# Side-chain replacements in a nanobody designed against an anti-sigma factor antagonist

The target is an anti-sigma factor antagonist from Pseudonocardiaceae, possibly a single domain of it: MRSTDPNTLTSQSTPAAQPRPLDSHGMRIDTERRSGDVVVAHVSGEVDLLSAPELRQWVEQHTSAGNGLVIDLDGVGFLGSAGLSVLAELSEKATNDKLAWAVVATKRVVLRPLEATGLVSQMPVHSDVDEAVKAVADTE

The starting nanobody, numbered sequentially along its chain, is: EVQLVESGGGQVETGGSLRLSCQASGSIYSIDNLAWFRQRPGKEREFVATILLSVNFTTYGSSVKGRFTISRDNAKSTVYLQMNSLKPEDTAVYYCYAYTFTYDSWGQGTQVTVSS

Folding the sequences together gives this model.
Amino acid sequence: MRSTDPNTLTSQSTPAAQPRPLDSHGMRIDTERRSGDVVVAHVSGEVDLLSAPELRQWVEQHTSAGNGLVIDLDGVGFLGSAGLSVLAELSEKATNDKLAWAVVATKRVVLRPLEATGLVSQMPVHSDVDEAVKAVADTE
Amino acid sequence: EVQLVESGGGQVETGGSLRLSCQASGSIYSIDNLAWFRQRPGKEREFVATILLSVNFTTYGSSVKGRFTISRDNAKSTVYLQMNSLKPEDTAVYYCYAYTFTYDSWGQGTQVTVSS
């Protein structure tokens, strides 16, 4: 269960002395299927030149079924131009194919690149996964 | 730091064309994207086009897609906005914009006026 990440009833505090592995973080996508035929990608880590192709592949695999799509970026610690290009392509595809979709983003590390490139105005951005899923399901 | 200088604005009739230039100088190696924004009279500044330099990807605001093209000169630190099929609603101050991790930079703006 996702809520069992290290902070459930036996909340596992990260040890204060544990080094931060800045260069060893990859990208991970956890797929969640929600009611209303909505598929949620929980993206975590770094979306850069090396990882963005995996996000693009995930998007391609989940847009051919006619379902709604939510891209949760609140676990992302870096969003580079390669990741921005994937989101921009998805925004255009969603418009052209009338795909119901949304992005979840609340952190500056994600919002600032989206604002700087104008992409924030080209996609439905929500602050919360449940809200995004509801909005996407209502549009389907 | 990065300095941006726009040029190429002016007055043109409906249906005409203009090309804007944005020349970047200073610490340009840290720039990952360049964008054009515009501010129409009485409106908020709005997105026009962006180029993501490391992946050579471009995207456009819906009101200009198909009419405007953003490009760059690899030999120069210059980005262009080719504006074709201009309409009176394209009248605005056009701003070049650069984003880095640590700061962002705006040009001074260049006026484009499209007359009927």

All structures and outcomes here are computational predictions of the binding interface, not measurements.

## 1. Positions 50, 57 and 99

The first candidate has leucine in place of Thr50 and glycine in place of Phe57, both in CDR2, and phenylalanine in place of Tyr99 in CDR3. It is predicted to bind far worse than the starting design, which remains the reference.

In the reference, Thr50 rests on the target's Thr117, Phe57 covers its Ser85, Ala88 and Glu89, and Tyr99 lies against its Arg112, Pro113 and Ala116. The candidate cannot be placed reliably. Glycine removes a whole packing surface, but any of the replacements could be responsible.

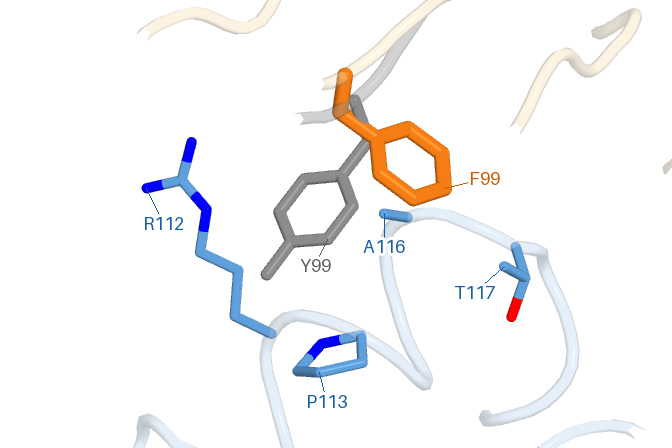
Phenylalanine in place of Tyr99, overlaid on the reference pose near target Arg112, Pro113 and Ala116, with the old side chain gray, the new one orange and target residues blue. Only one of the repeated predictions is pictured each time, with dashes for its possible hydrogen bonds; some don't hold up in repeat predictions, and the text doesn't count them.

## 2. Positions 32, 52 and 101

Here the binder has tyrosine in place of Asp32 in CDR1, glutamate in place of Leu52 in CDR2 and tryptophan in place of Phe101 in CDR3. The combination is computed to be strongly unfavorable.

No credible complex emerges. Asp32 normally hydrogen-bonds to the target's Ser81, and Phe101 meets its Phe78. Leu52 sits on target Ser81, Leu84 and Ser85, where burying a carboxylate would probably be costly, though the larger rings might also crowd the site.

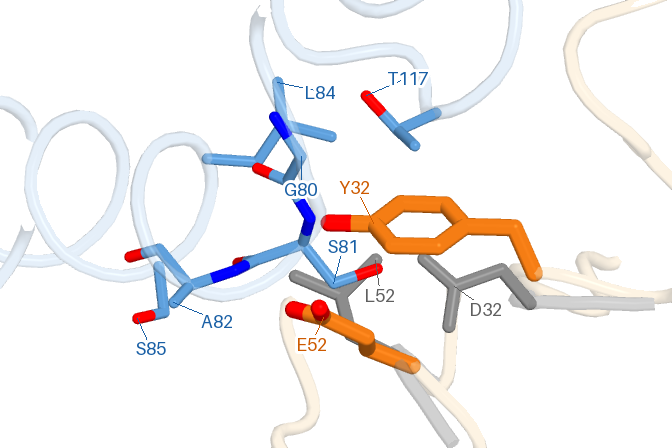
Glutamate in place of Leu52 and tyrosine in place of Asp32, overlaid on the reference pose near target Ser81, Leu84 and Ser85.

## 3. Position 57

Lysine in place of Phe57, alone, is predicted to be very harmful.

One might expect lysine to pair with the target's Glu89, yet the model finds no dependable binding mode. The ring's cover over target Ser85 and Ala88 suggests that this spot prefers a nonpolar group to a flexible, charged one.

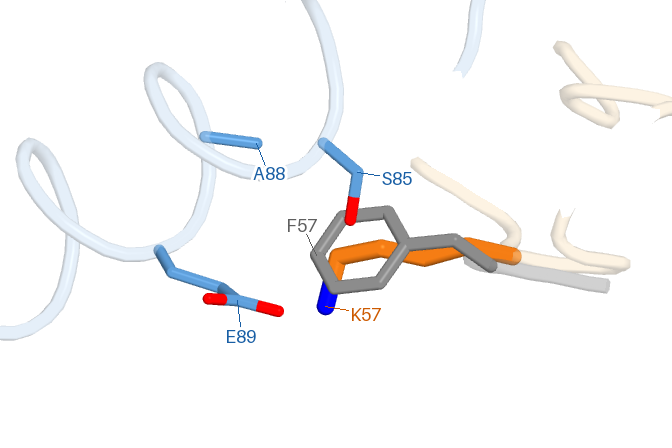
Lysine in place of Phe57, with target Ser85, Ala88 and Glu89.

## 4. Position 101

With tyrosine in place of Phe101, the modelled interface improves, and this candidate becomes the reference.

The ring keeps its contact with the target's Phe78, now also packs against Pro113, and hydrogen-bonds to the backbone of Leu79. The added hydroxyl presumably fastens CDR3 to this target loop without sacrificing aromatic packing.

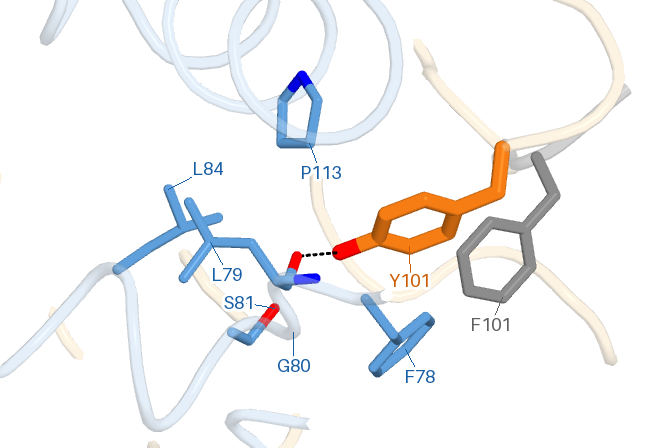
Tyrosine in place of Phe101, with target Phe78, Leu79 and Pro113.

## 5. Positions 54 and 103

Glutamate in place of Ser54 in CDR2, together with tryptophan in place of Tyr103 in CDR3, is expected to reduce affinity.

Ser54 only grazes the target's Ser81, and glutamate merely brushes Ser81 and Leu49. Neither ring at binder position 103 makes lasting contact. The losses appear elsewhere: Asp32 gives up its hydrogen bond to target Ser81, and Tyr101 loses both its bond to Leu79 and its packing on Pro113. Peripheral changes may thus shift the binder's seating.

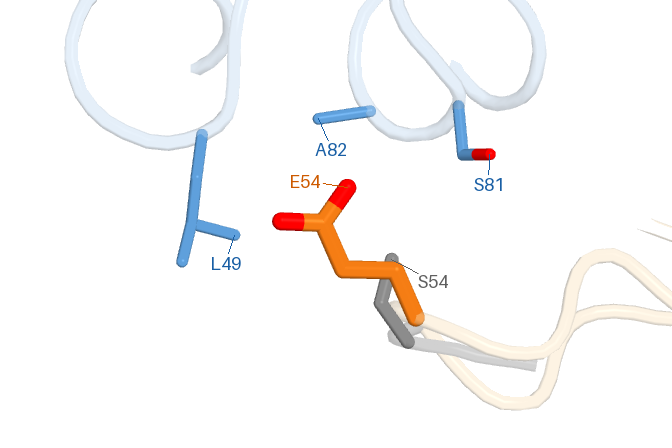
Glutamate in place of Ser54, with target Leu49 and Ser81.

## 6. Positions 31, 32 and 100

This candidate carries valine in place of Ile31 and leucine in place of Asp32 in CDR1, plus serine in place of Thr100 in CDR3. It is predicted to bind better and takes over as the reference.

Leu32 trades the aspartate's hydrogen bond for packing on the target's Ser81 and Leu84. Binder Ser54 now bonds to Ser81, and Asn33 to the backbone of target Ala116, while Leu52 slips off Leu84 and Ser85. Positions 31 and 100 have no stable target contact before or after. Leucine's nonpolar fit is a plausible explanation, but it is not tested separately.

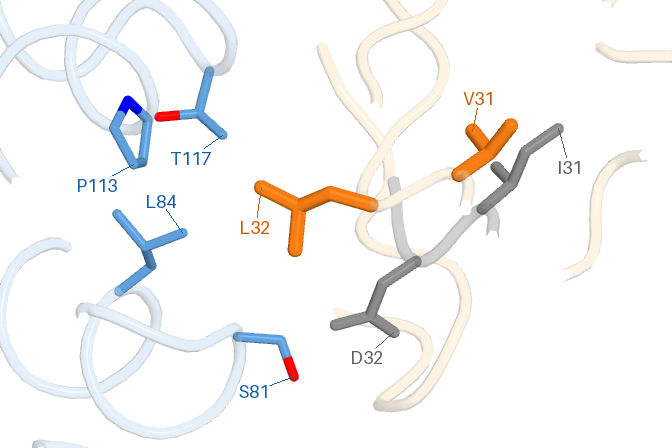
Leucine in place of Asp32 and valine in place of Ile31, with target Ser81 and Leu84.

## 7. Positions 57 and 59

In CDR2, leucine in place of Phe57 and leucine in place of Thr59 are together predicted to be helpful. Both are carried forward in the new reference.

Leu57 keeps the contact with the target's Ser85 but lets go of Ala88. Thr59 only skimmed target Thr117, Leu119 and Gln122, whereas Leu59 packs against Leu119. Binder Leu52 also regains target Leu84. The added leucine-to-leucine packing may account for the gain, and position 57 evidently need not be aromatic.

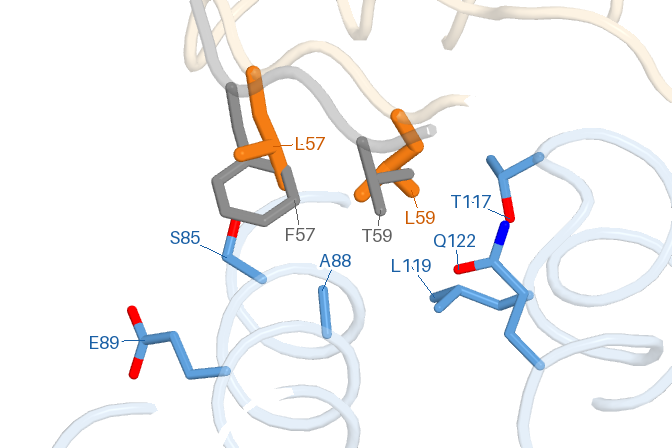
Leucine in place of both Thr59 and Phe57, with target Ser85, Ala88 and Leu119.

## 8. Position 99

With serine in place of Tyr99 in CDR3, the modelled interface deteriorates sharply.

The tyrosine spans Arg112, Pro113 and Ala116 on a target helix, while serine scarcely reaches Arg112 and Ala116. Binder Tyr97 also loses its hydrogen bond to Arg112. The backbones of binder Ser100 and Tyr103 form new bonds to that arginine, but these apparently cannot make up for the missing ring.

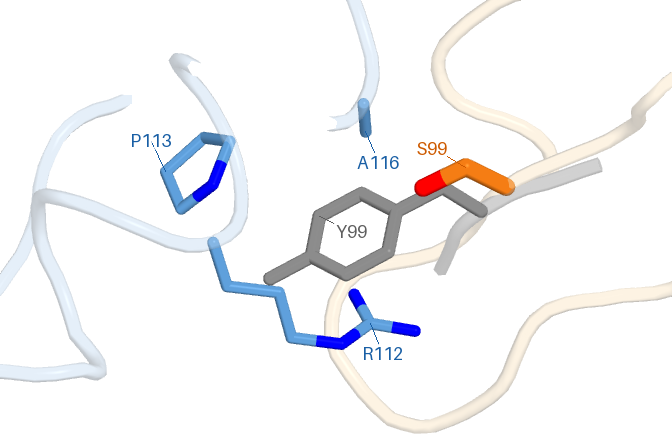
Serine in place of Tyr99, with target Arg112, Pro113 and Ala116.

## 9. Positions 50, 99 and 101

Next come leucine in place of Thr50, tryptophan in place of Tyr99 and valine in place of Tyr101. Together they are expected to reduce affinity greatly.

The binder's placement becomes uncertain. Valine cannot reproduce Tyr101's hydrogen bond to target Leu79, and the larger residues at 50 and 99 may fit poorly against the target's Thr117 and Pro113. Their contributions cannot be separated.

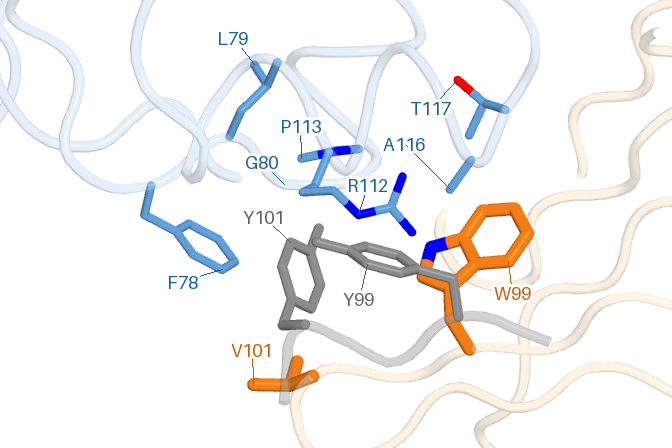
Tryptophan in place of Tyr99 and valine in place of Tyr101, overlaid on the reference pose near target Phe78, Arg112 and Pro113.

## 10. Positions 52 and 99

Phenylalanine in place of Leu52 with serine in place of Tyr99 is predicted to bind much worse.

Leu52 fits between the target's Ser81, Leu84 and Thr117 in the reference, but no trustworthy pose shows what phenylalanine does there. Serine at 99 is already very costly alone, so this says little about position 52.

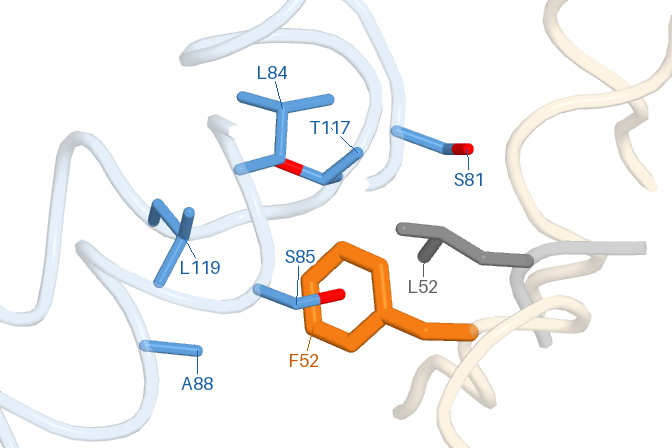
Phenylalanine in place of Leu52, with target Ser81, Leu84 and Thr117.

## 11. Positions 32, 52 and 101

Asparagine in place of Leu32, glutamate in place of Leu52 and tryptophan in place of Tyr101 are computed to be highly unfavorable as a set.

The complex is poorly defined. Both leucines that cover the target's Leu84 give way to polar residues, and the hydroxyl suited to its Leu79 backbone is gone. Glu52 and Trp101 also occur together in candidate 2, so neither can be singled out.

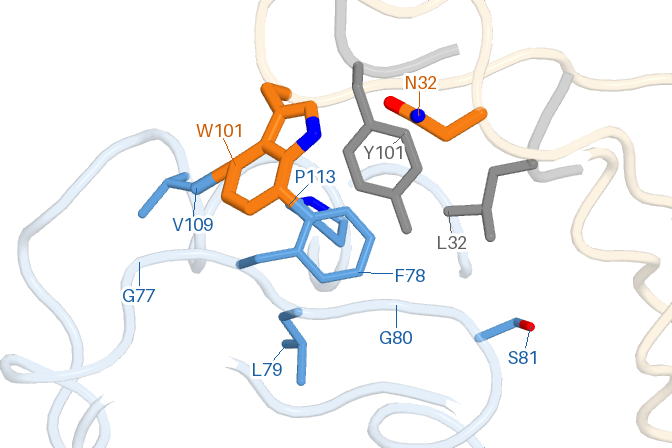
Tryptophan in place of Tyr101 and asparagine in place of Leu32, with target Phe78, Leu79 and Ser81.

## 12. Positions 97 and 101

In CDR3, glutamate in place of Tyr97 and histidine in place of Tyr101 are jointly predicted to be harmless. With no clear gain, the reference stays.

Tyr97 hydrogen-bonds to the target's Arg112 and packs against Ala116, whereas glutamate forms a salt bridge with Arg112. His101 retains only target Phe78, losing Leu79 and Pro113, and binder Leu32 shifts from target Ser81 to Gly80. The new charge pair may offset the lost contacts.

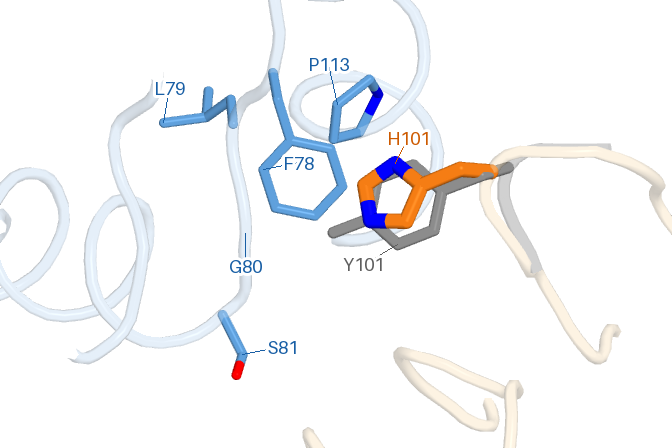
Histidine in place of Tyr101, with target Phe78, Leu79 and Pro113.

## 13. Positions 32, 54 and 97

The combination of lysine in place of Leu32, arginine in place of Ser54 and arginine in place of Tyr97 is predicted to be severely harmful.

No convincing pose is found. Arg97 would face the target's Arg112, inviting repulsion. The other new charges replace Leu32's packing on target Ser81 and Leu84 and Ser54's short hydrogen bond to Ser81, so each is a plausible contributor.

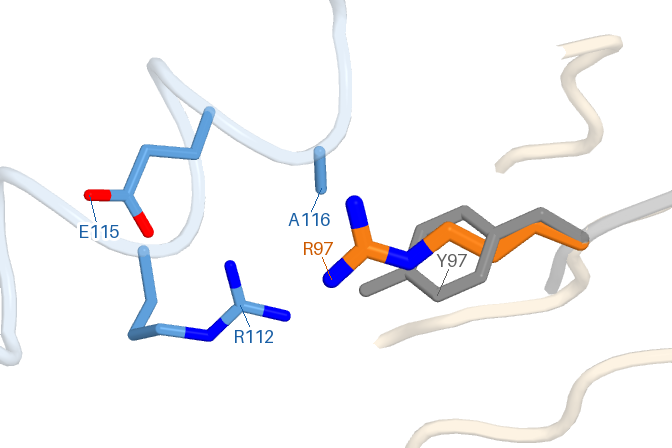
Arginine in place of Tyr97, overlaid on the reference pose near target Arg112, Glu115 and Ala116.

## 14. Positions 101 and 104

With leucine in place of Tyr101 and tyrosine in place of Asp104, both in CDR3, the candidate is predicted to bind far worse.

Again the model settles on no reliable arrangement. Leucine cannot supply the side-chain hydrogen bond to target Leu79, and tyrosine cannot keep Asp104's salt bridge with target Arg112. Losing both probably loosens CDR3.

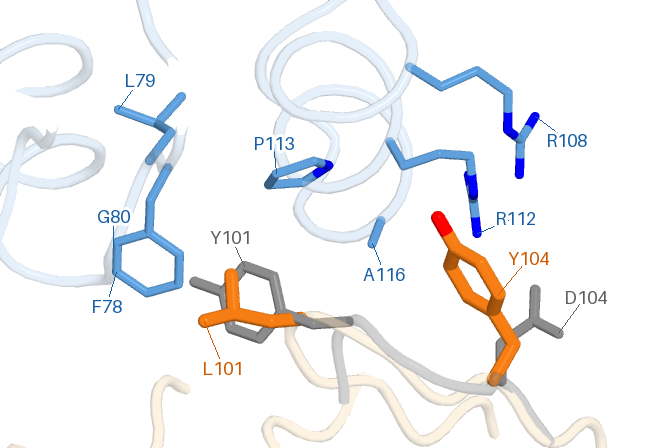
Leucine in place of Tyr101 and tyrosine in place of Asp104, overlaid on the reference pose near target Phe78, Leu79 and Arg112.

## 15. Positions 32, 52 and 101

Given glycine in place of Leu32, phenylalanine in place of Leu52 and lysine in place of Tyr101, the modelled interface deteriorates.

Gly32 exchanges side-chain packing for a backbone hydrogen bond to the target's Ser81. Phe52 keeps target Leu84 and Thr117 and reaches Ala88 but leaves Ser81, while Lys101 holds only Phe78. Binder Asn33 and Ser54 lose their hydrogen bonds, and Val55 its packing. New contacts, including binder Phe37 on target Ala116 and binder Thr50 bonded to the Thr117 backbone, seem insufficient to compensate.

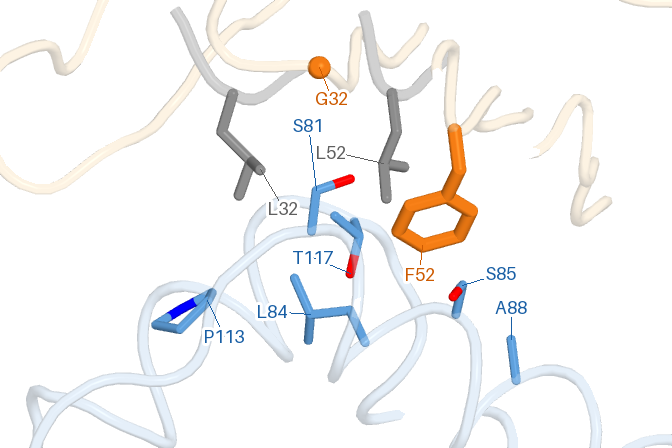
Phenylalanine in place of Leu52 and glycine in place of Leu32, with target Ser81, Leu84, Ala88 and Thr117.

## 16. Position 32

Phenylalanine in place of Leu32, by itself, is expected to reduce affinity substantially.

Where leucine packs on the target's Ser81 and Leu84, the ring makes no lasting contact. Binder Asn33 switches its hydrogen bond from target Ala116 to Ser81, and both Asn33 and Leu52 leave target Thr117, although binder Phe37 and Phe47 pick up Ala116. The ring is probably too bulky or rigid for this spot.

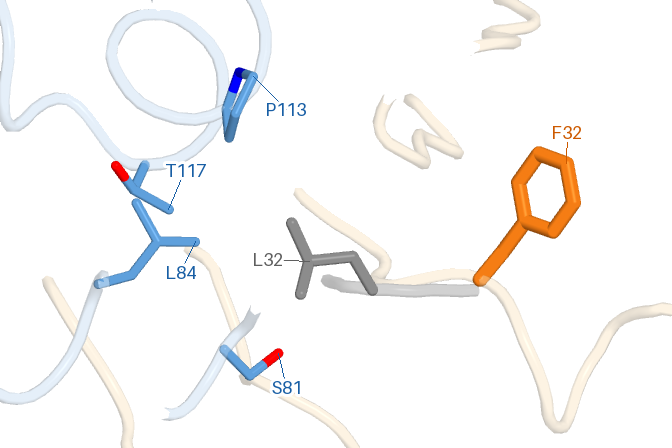
Phenylalanine in place of Leu32, with target Ser81, Leu84 and Thr117.

## What the target wants

The best design overall is candidate 7, which carries Val31, Leu32, Leu57, Leu59, Ser100 and Tyr101. Its interface is confidently modelled, and it is predicted to bind far better than the start.

Its sequence is: EVQLVESGGGQVETGGSLRLSCQASGSIYSVLNLAWFRQRPGKEREFVATILLSVNLTLYGSSVKGRFTISRDNAKSTVYLQMNSLKPEDTAVYYCYAYSYTYDSWGQGTQVTVSS

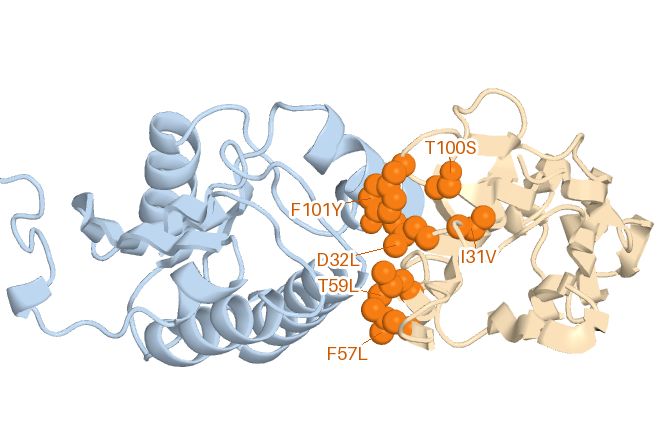
The final complex, with the target pale blue, the binder pale orange and side chains that differ from the start as orange spheres.

The predictions favor medium-sized nonpolar side chains against the target's helices: binder Leu32 and Leu52 on Ser81 and Leu84, Leu57 on Ser85, and Leu59 on Leu119. Around them, binder Phe47 and Thr50 rest on target Thr117, while Asn33, Ser54 and the Tyr60 backbone hydrogen-bond to target Ala116, Ser81 and Gln122, respectively.

In CDR3, they favor tyrosine at 99 across the target's Arg112, Pro113 and Ala116, and tyrosine at 101 to pack on Phe78 and bond to the Leu79 backbone. Target Arg112 is well served by binder Asp104 and a polar partner at 97, either tyrosine or possibly glutamate.

The clearest things to avoid, each predicted to be very harmful alone, are phenylalanine at binder position 32, lysine at 57 and serine at 99. Glutamate at 52, arginine at 97 and loss of Asp104 also look unfavorable, though they appear only alongside other replacements.